Q: The target is a NIPSNAP family protein from Phenylobacterium sp.

Target sequence: MIYELRIYEPVEGRTEALRDRLLNRAMPMMPDHRIEVVAAFTPTPDDGRVVYLCRFEDEDARAAAWAAFAADPRWKSLREETEVDGPLIKTMASTLMRSALSGADKF

Starting binder sequence: MESFVYVESLPDGRRVLLLVGVFEVHEMGKPPSYALRAVLIVYDEKTGELSLDLFLLRPPSSDKAVAREALEAAYANRERAFEAILREYDRRNR

Co-folded model of the target and the binder:
Amino acid sequence: MIYELRIYEPVEGRTEALRDRLLNRAMPMMPDHRIEVVAAFTPTPDDGRVVYLCRFEDEDARAAAWAAFAADPRWKSLREETEVDGPLIKTMASTLMRSALSGADKF
Amino acid sequence: MESFVYVESLPDGRRVLLLVGVFEVHEMGKPPSYALRAVLIVYDEKTGELSLDLFLLRPPSSDKAVAREALEAAYANRERAFEAILREYDRRNR
């Protein structure tokens, strides 16, 4: 098992749009592509970022899962619809981690 | 080493996890860059609240080795890094 922590920085003025798209529209599609979202957070104090943790079998599964998600016509249409006036995401940062616990990981 | 985790149970009833890692940063139309970031996750046993904050320790650079060297230095001083980051977290949330 590997974990990926993803941090999205919104374009100025686009925080609510980014969060709505990610949490309420994109994340429901992720299980169809073997992307397991373990948790999602907004920082305290709130600076507009959103943070979420994903889990994959291994690095190859992760790469394939994101490629499949990126190719999903529903995601392509959603991105086009929500980005008519420009992108929502200024930067995405990610890091990979391995579980240190045996068995199922609990946070 | 791409990241490390430091965990502490505080006398005030908080459990704190510090992740320090090299993050690959993606911005549309640009090649990837690499930053050193800290993520602090705080669980307050008294309230059951879980919170998270983010800290930039080294700004993005095209040279991943810069971020990795900074990570190794932070690991070598991880207790001191933890104390500094927790202090800043508390300042932001007062």

A: All structures and binding changes discussed here are computed predictions, not measurements.

Q: The first design makes two replacements in binder strand 3, R37Y and I41F. R37 lies near the target's R49, while I41 has no consistent partner. Does the pair make the binder less effective?

A: No, it is predicted to be far more effective, and this design becomes the incumbent, the best so far and the basis for further replacements. Y37 only grazes the target's R49, and the binder's F41 meets the target's own F41, though binder L54 loses target P43. Less repulsion between positive charges and new aromatic contact could both help, but their effects cannot be separated.

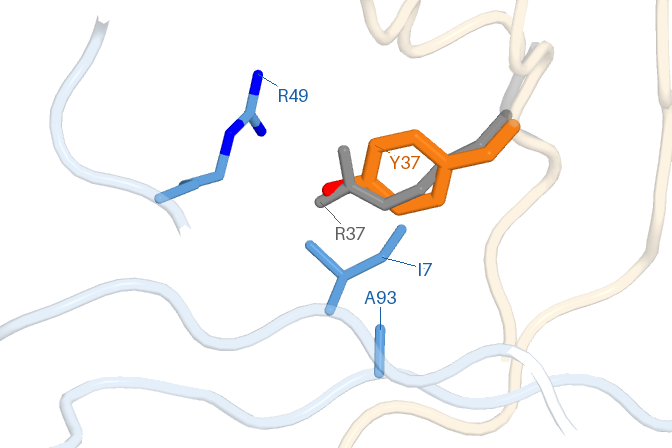
R37Y near target I7, R49 and A93, with the old side chain gray, the new one orange and target residues blue. Each close-up shows one of several predicted models, with close polar atoms joined by dashes; the text goes by what most predictions agree on, which may be fewer bonds.

Q: In strand 1, S3 just brushes the target's L96 and M97. How is binding affected by S3N?

A: Positively, in the prediction, so S3N joins the incumbent. Asparagine forms a hydrogen bond to the backbone of target L96, probably because its amide reaches farther than serine's hydroxyl.

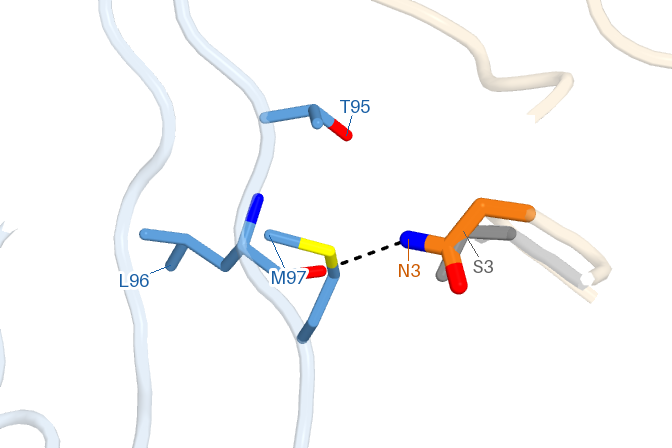
S3N beside target T95, L96 and M97.

Q: L54 in strand 4 rests against target I7, R49 and V51, and R92 in the helix against target P45. Is L54F with R92E better, worse or the same as the incumbent?

A: Far worse for predicted binding. Both positions keep their partners, F54 adds target P43, and binder N3 gains a hydrogen bond to target T95. The ring's bulk or the charge reversal might be responsible; the contacts don't settle it.

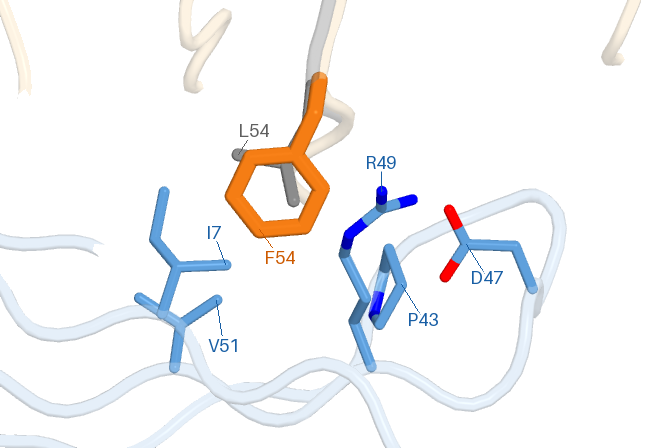
L54F among target I7, P43, D47, R49 and V51.

Q: L50 in strand 4 touches target F41, and N93 in the helix hydrogen-bonds to the backbone of target T44. Is L50F with N93L neutral?

A: No, it is predicted to be detrimental. F50 hardly reaches the target's F41, and L93 touches T44 without the hydrogen bond, which a leucine side chain cannot make. Either loss could matter.

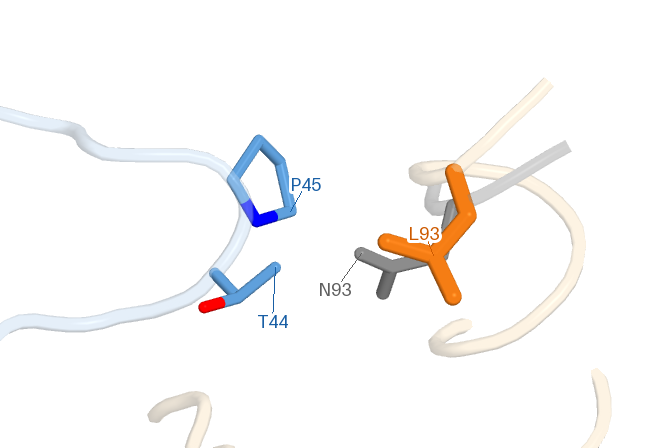
N93L beside target T44 and P45.

Q: S51 in strand 4 lies against target T44. Does S51E strengthen or weaken the complex?

A: It does neither appreciably in the model, so the incumbent stays. E51 still touches T44, and binder N93 also settles against that residue. The position seems to have room for a longer, charged side chain without profiting from it.

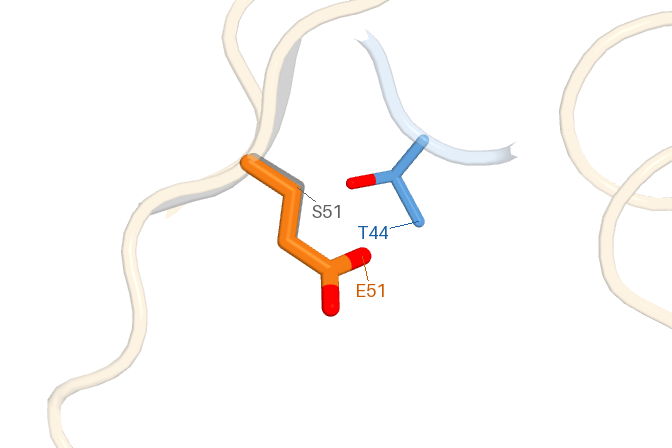
S51E beside target T44.

Q: N93G changes only the helix residue that bonds to the backbone of target T44. Tighter or looser binding?

A: Much looser, by prediction. Glycine keeps no stable contact with the target. The lost hydrogen bond is a likely cause, and glycine's flexibility may also loosen the end of the helix.

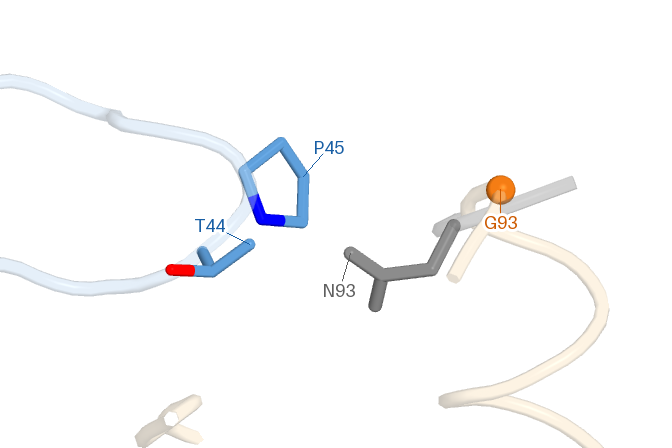
N93G near target T44 and P45.

Q: Y34 in strand 3 has no lasting contact with the target. Does Y34W make the binder less effective?

A: No, it is expected to be about equally effective, and it isn't kept. W34 also stays clear of the target, which probably explains the tolerance. Binder L17 picks up target F107, with no evident benefit.

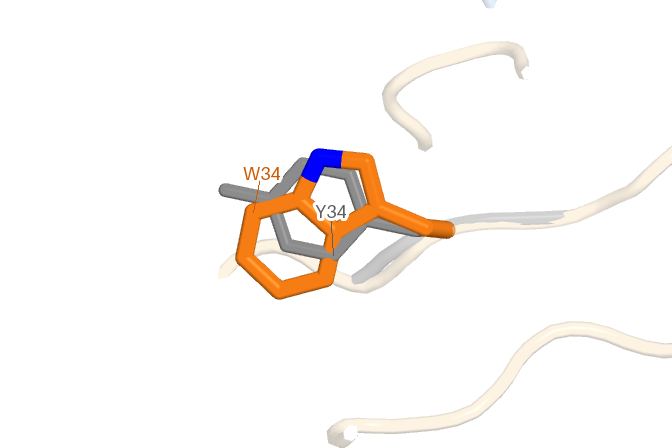
Y34W, with no target residue close enough to draw.

Q: N3 in strand 1 hydrogen-bonds to the backbone of target L96. How is binding affected by N3D?

A: Predicted binding hardly changes, and the incumbent keeps asparagine. Aspartate bonds to target T95 instead, so one polar link apparently stands in for the other.

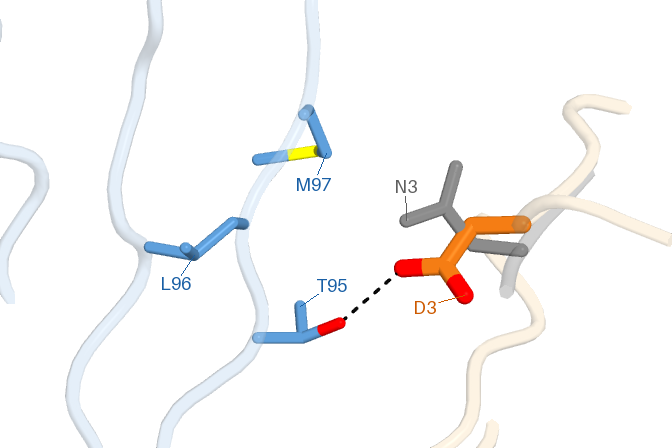
N3D beside target T95, L96 and M97.

Q: F23 in strand 2 nestles among target L5, I7, A93, S94 and T95. Is the F23N design better, worse or the same?

A: Its computed binding is far worse. N23 retains A93, S94 and T95 but loses L5 and I7, while binder Y37 gains target A93. A small polar amide is probably a poor substitute for a ring against those two hydrophobic side chains.

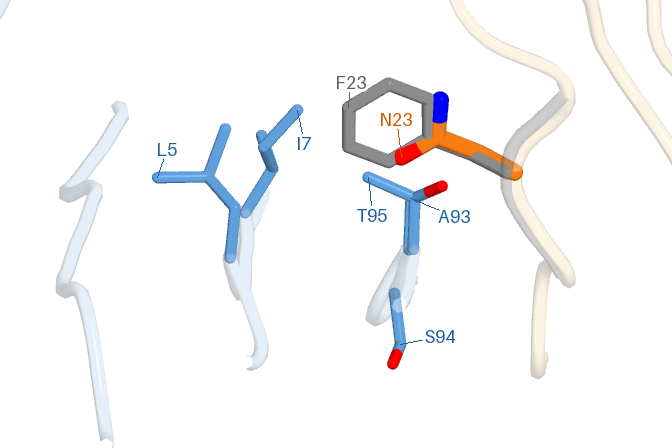
F23N among target L5, I7, A93, S94 and T95.

Q: E24 in strand 2 pairs its backbone with that of target S94, and the helix's R92 touches target P45. Is E24L with R92Y a neutral change?

A: No, the prediction is strongly detrimental. L24 keeps the backbone hydrogen bond and Y92 still meets P45, so the contacts don't explain the drop. Both replacements remove a charge, but neither can be singled out.

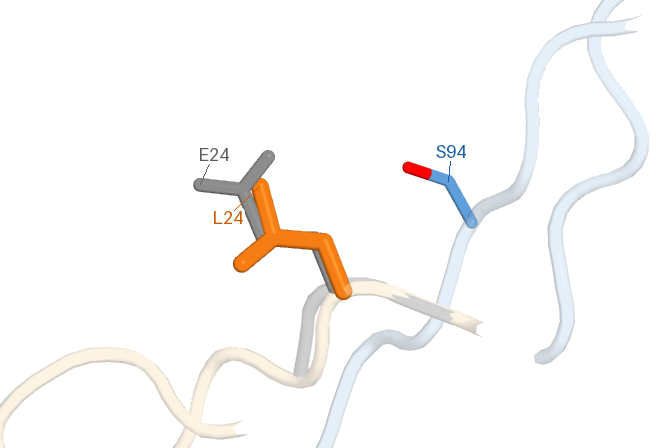
E24L beside target S94.

Q: Does F23W, enlarging the ring that lies against target L5, I7 and A93 through T95, strengthen or weaken the complex?

A: It greatly weakens the modelled complex. Tryptophan touches the same residues, but binder V39 loses contact with target L5. The larger ring may disturb the fit of its neighbors.

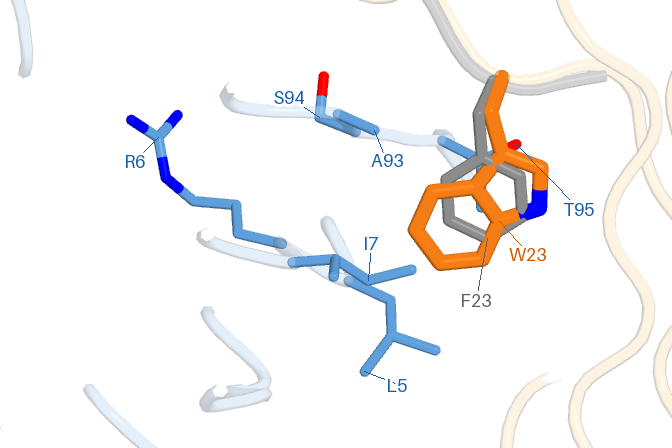
F23W among target L5, R6, I7, A93, S94 and T95.

Q: E24 has its backbone bond to target S94, and E27, in the loop after strand 2, leans on target T91. Tighter or looser after E24D with E27K?

A: Predicted binding is far looser. D24 and K27 preserve those contacts, leaving no visible cause. The shorter side chain at 24, less suited to a strand, or the reversed charge at 27 could contribute.

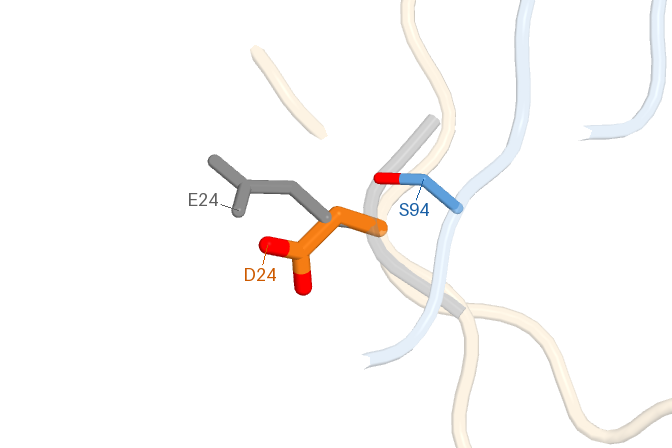
E24D beside target S94.

Q: F23 covers the target patch around L5 and I7, while L50 in strand 4 meets target F41. Does F23R with L50H make the binder less effective?

A: Yes, far less, according to the prediction. The binder has no reliable placement, so new contacts can't be described. Putting more polar side chains at two hydrophobic contacts plausibly undermines the interface, though the share of each is unknown.

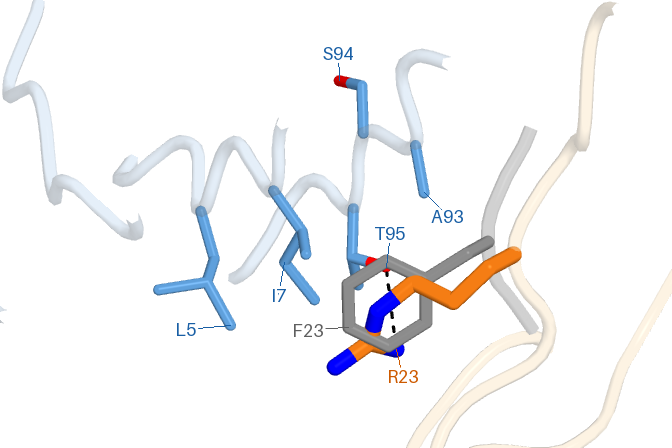
F23R with target L5, I7, A93, S94 and T95.

Q: How is binding affected by L54F alone, at the strand 4 leucine touching target I7, R49 and V51?

A: Very negatively in the model, even with R92 intact. F54 again adds target P43, binder N3 bonds to target T95, and binder D53 is no longer close to the like-charged target D47. These changes look favorable and don't explain the result. Perhaps the rigid ring fits this site less well than leucine.

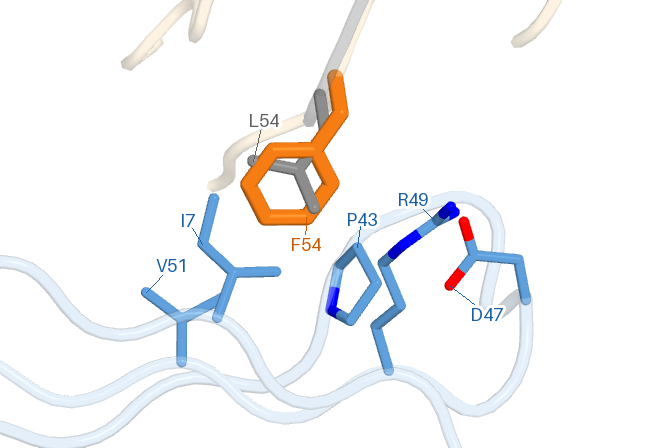
L54F among target I7, P43, D47, R49 and V51.

Q: F23P puts proline in strand 2, where phenylalanine meets target L5, I7 and A93 through T95. Better, worse or the same as the incumbent?

A: Far worse, as predicted binding goes, and no trustworthy bound arrangement emerges. Proline removes the aromatic ring and lacks a backbone NH, so it may also distort the strand that pairs with the target.

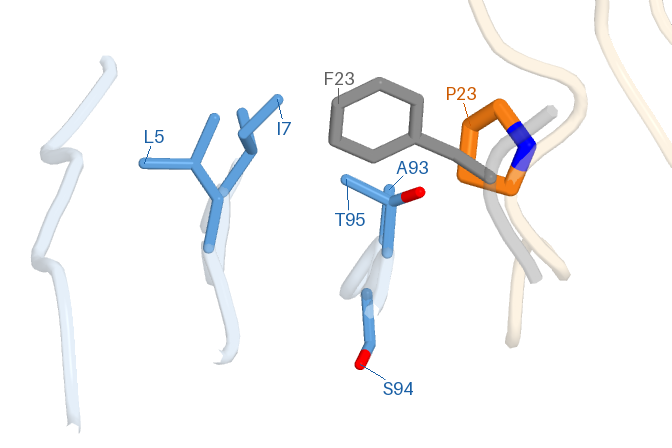
F23P with target L5, I7, A93, S94 and T95.

Q: Is N3I neutral, at the strand 1 asparagine bonded to the backbone of target L96?

A: No, it is computed to be detrimental. Isoleucine leans against target M97 but cannot make a side-chain hydrogen bond, and the hydrophobic contact apparently doesn't compensate.

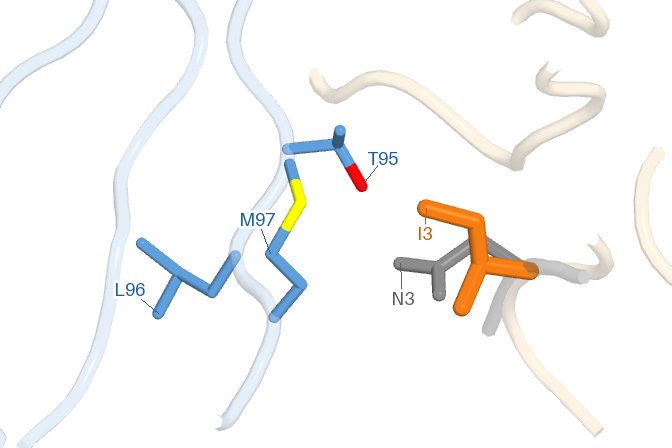
N3I beside target T95, L96 and M97.

Q: Does N3M, replacing that same partner of target L96, strengthen or weaken the complex?

A: It weakens the predicted complex. Methionine lies along target T95 and M97 without the hydrogen bond. Given the results for serine, aspartate and isoleucine, this position seems to favor a polar group that reaches far enough to bond.

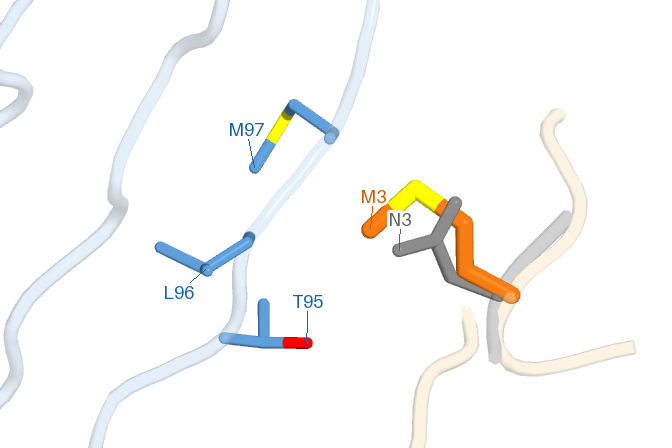
N3M beside target T95, L96 and M97.

Q: In strand 4, L52 touches target F41, P43 and V51 and pairs its backbone with T44. Binder D53 rests on T44, near the target's like-charged D47. Tighter or looser after L52M with D53E?

A: Much looser in the prediction. M52 keeps leucine's contacts, E53 touches target T44 and P45, and binder N3 gains a bond to target T95. However, binder N93 loses its hydrogen bond to T44. That loss may matter, as N93G suggests, but it can't be assigned to either replacement.

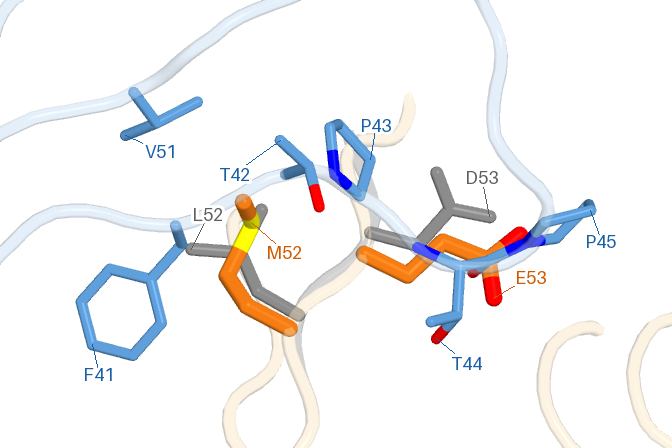
L52M and D53E beside target F41 through P45 and V51.

Q: Which design is best overall?

A: The one carrying S3N, R37Y and I41F. It is predicted to bind far better than the start, with a confidently modelled interface.

Its sequence is: MENFVYVESLPDGRRVLLLVGVFEVHEMGKPPSYALYAVLFVYDEKTGELSLDLFLLRPPSSDKAVAREALEAAYANRERAFEAILREYDRRNR

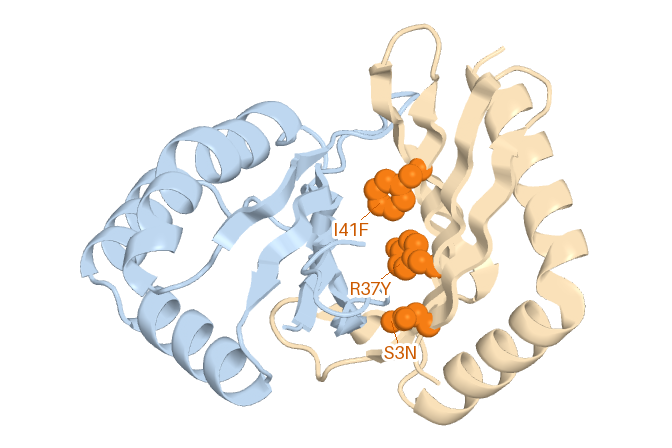
The whole final complex, with the target pale blue, the binder pale orange and side chains that differ from the start as orange spheres.

Q: What does this target want from a binder?

A: The predictions favor backbone pairing along two binder strands: V22, E24 and H26 with target T95, S94 and M92, and L52 with target T44. They also favor hydrophobic side chains of a particular size, with phenylalanine at binder position 23 over target L5 and I7, and leucine at 54 against target I7, R49 and V51. Binder Y37 and F41 are favored as a pair, removing a positive charge near target R49 and adding a ring against target F41. Hydrogen bonds seem to complete the fit, from asparagine or aspartate at binder position 3 and asparagine at 93.

The predictions argue against enlarging binder residues 23 or 54, putting a polar residue or proline at 23, or giving up the hydrogen bonds at 3 and 93. Replacements at 24, 27, 50, 52, 53 and 92 lose ground but appear only in pairs, so their individual needs remain uncertain, while 34 and 51 tolerate the changes tried. Extra contacts alone are no assurance of better predicted binding.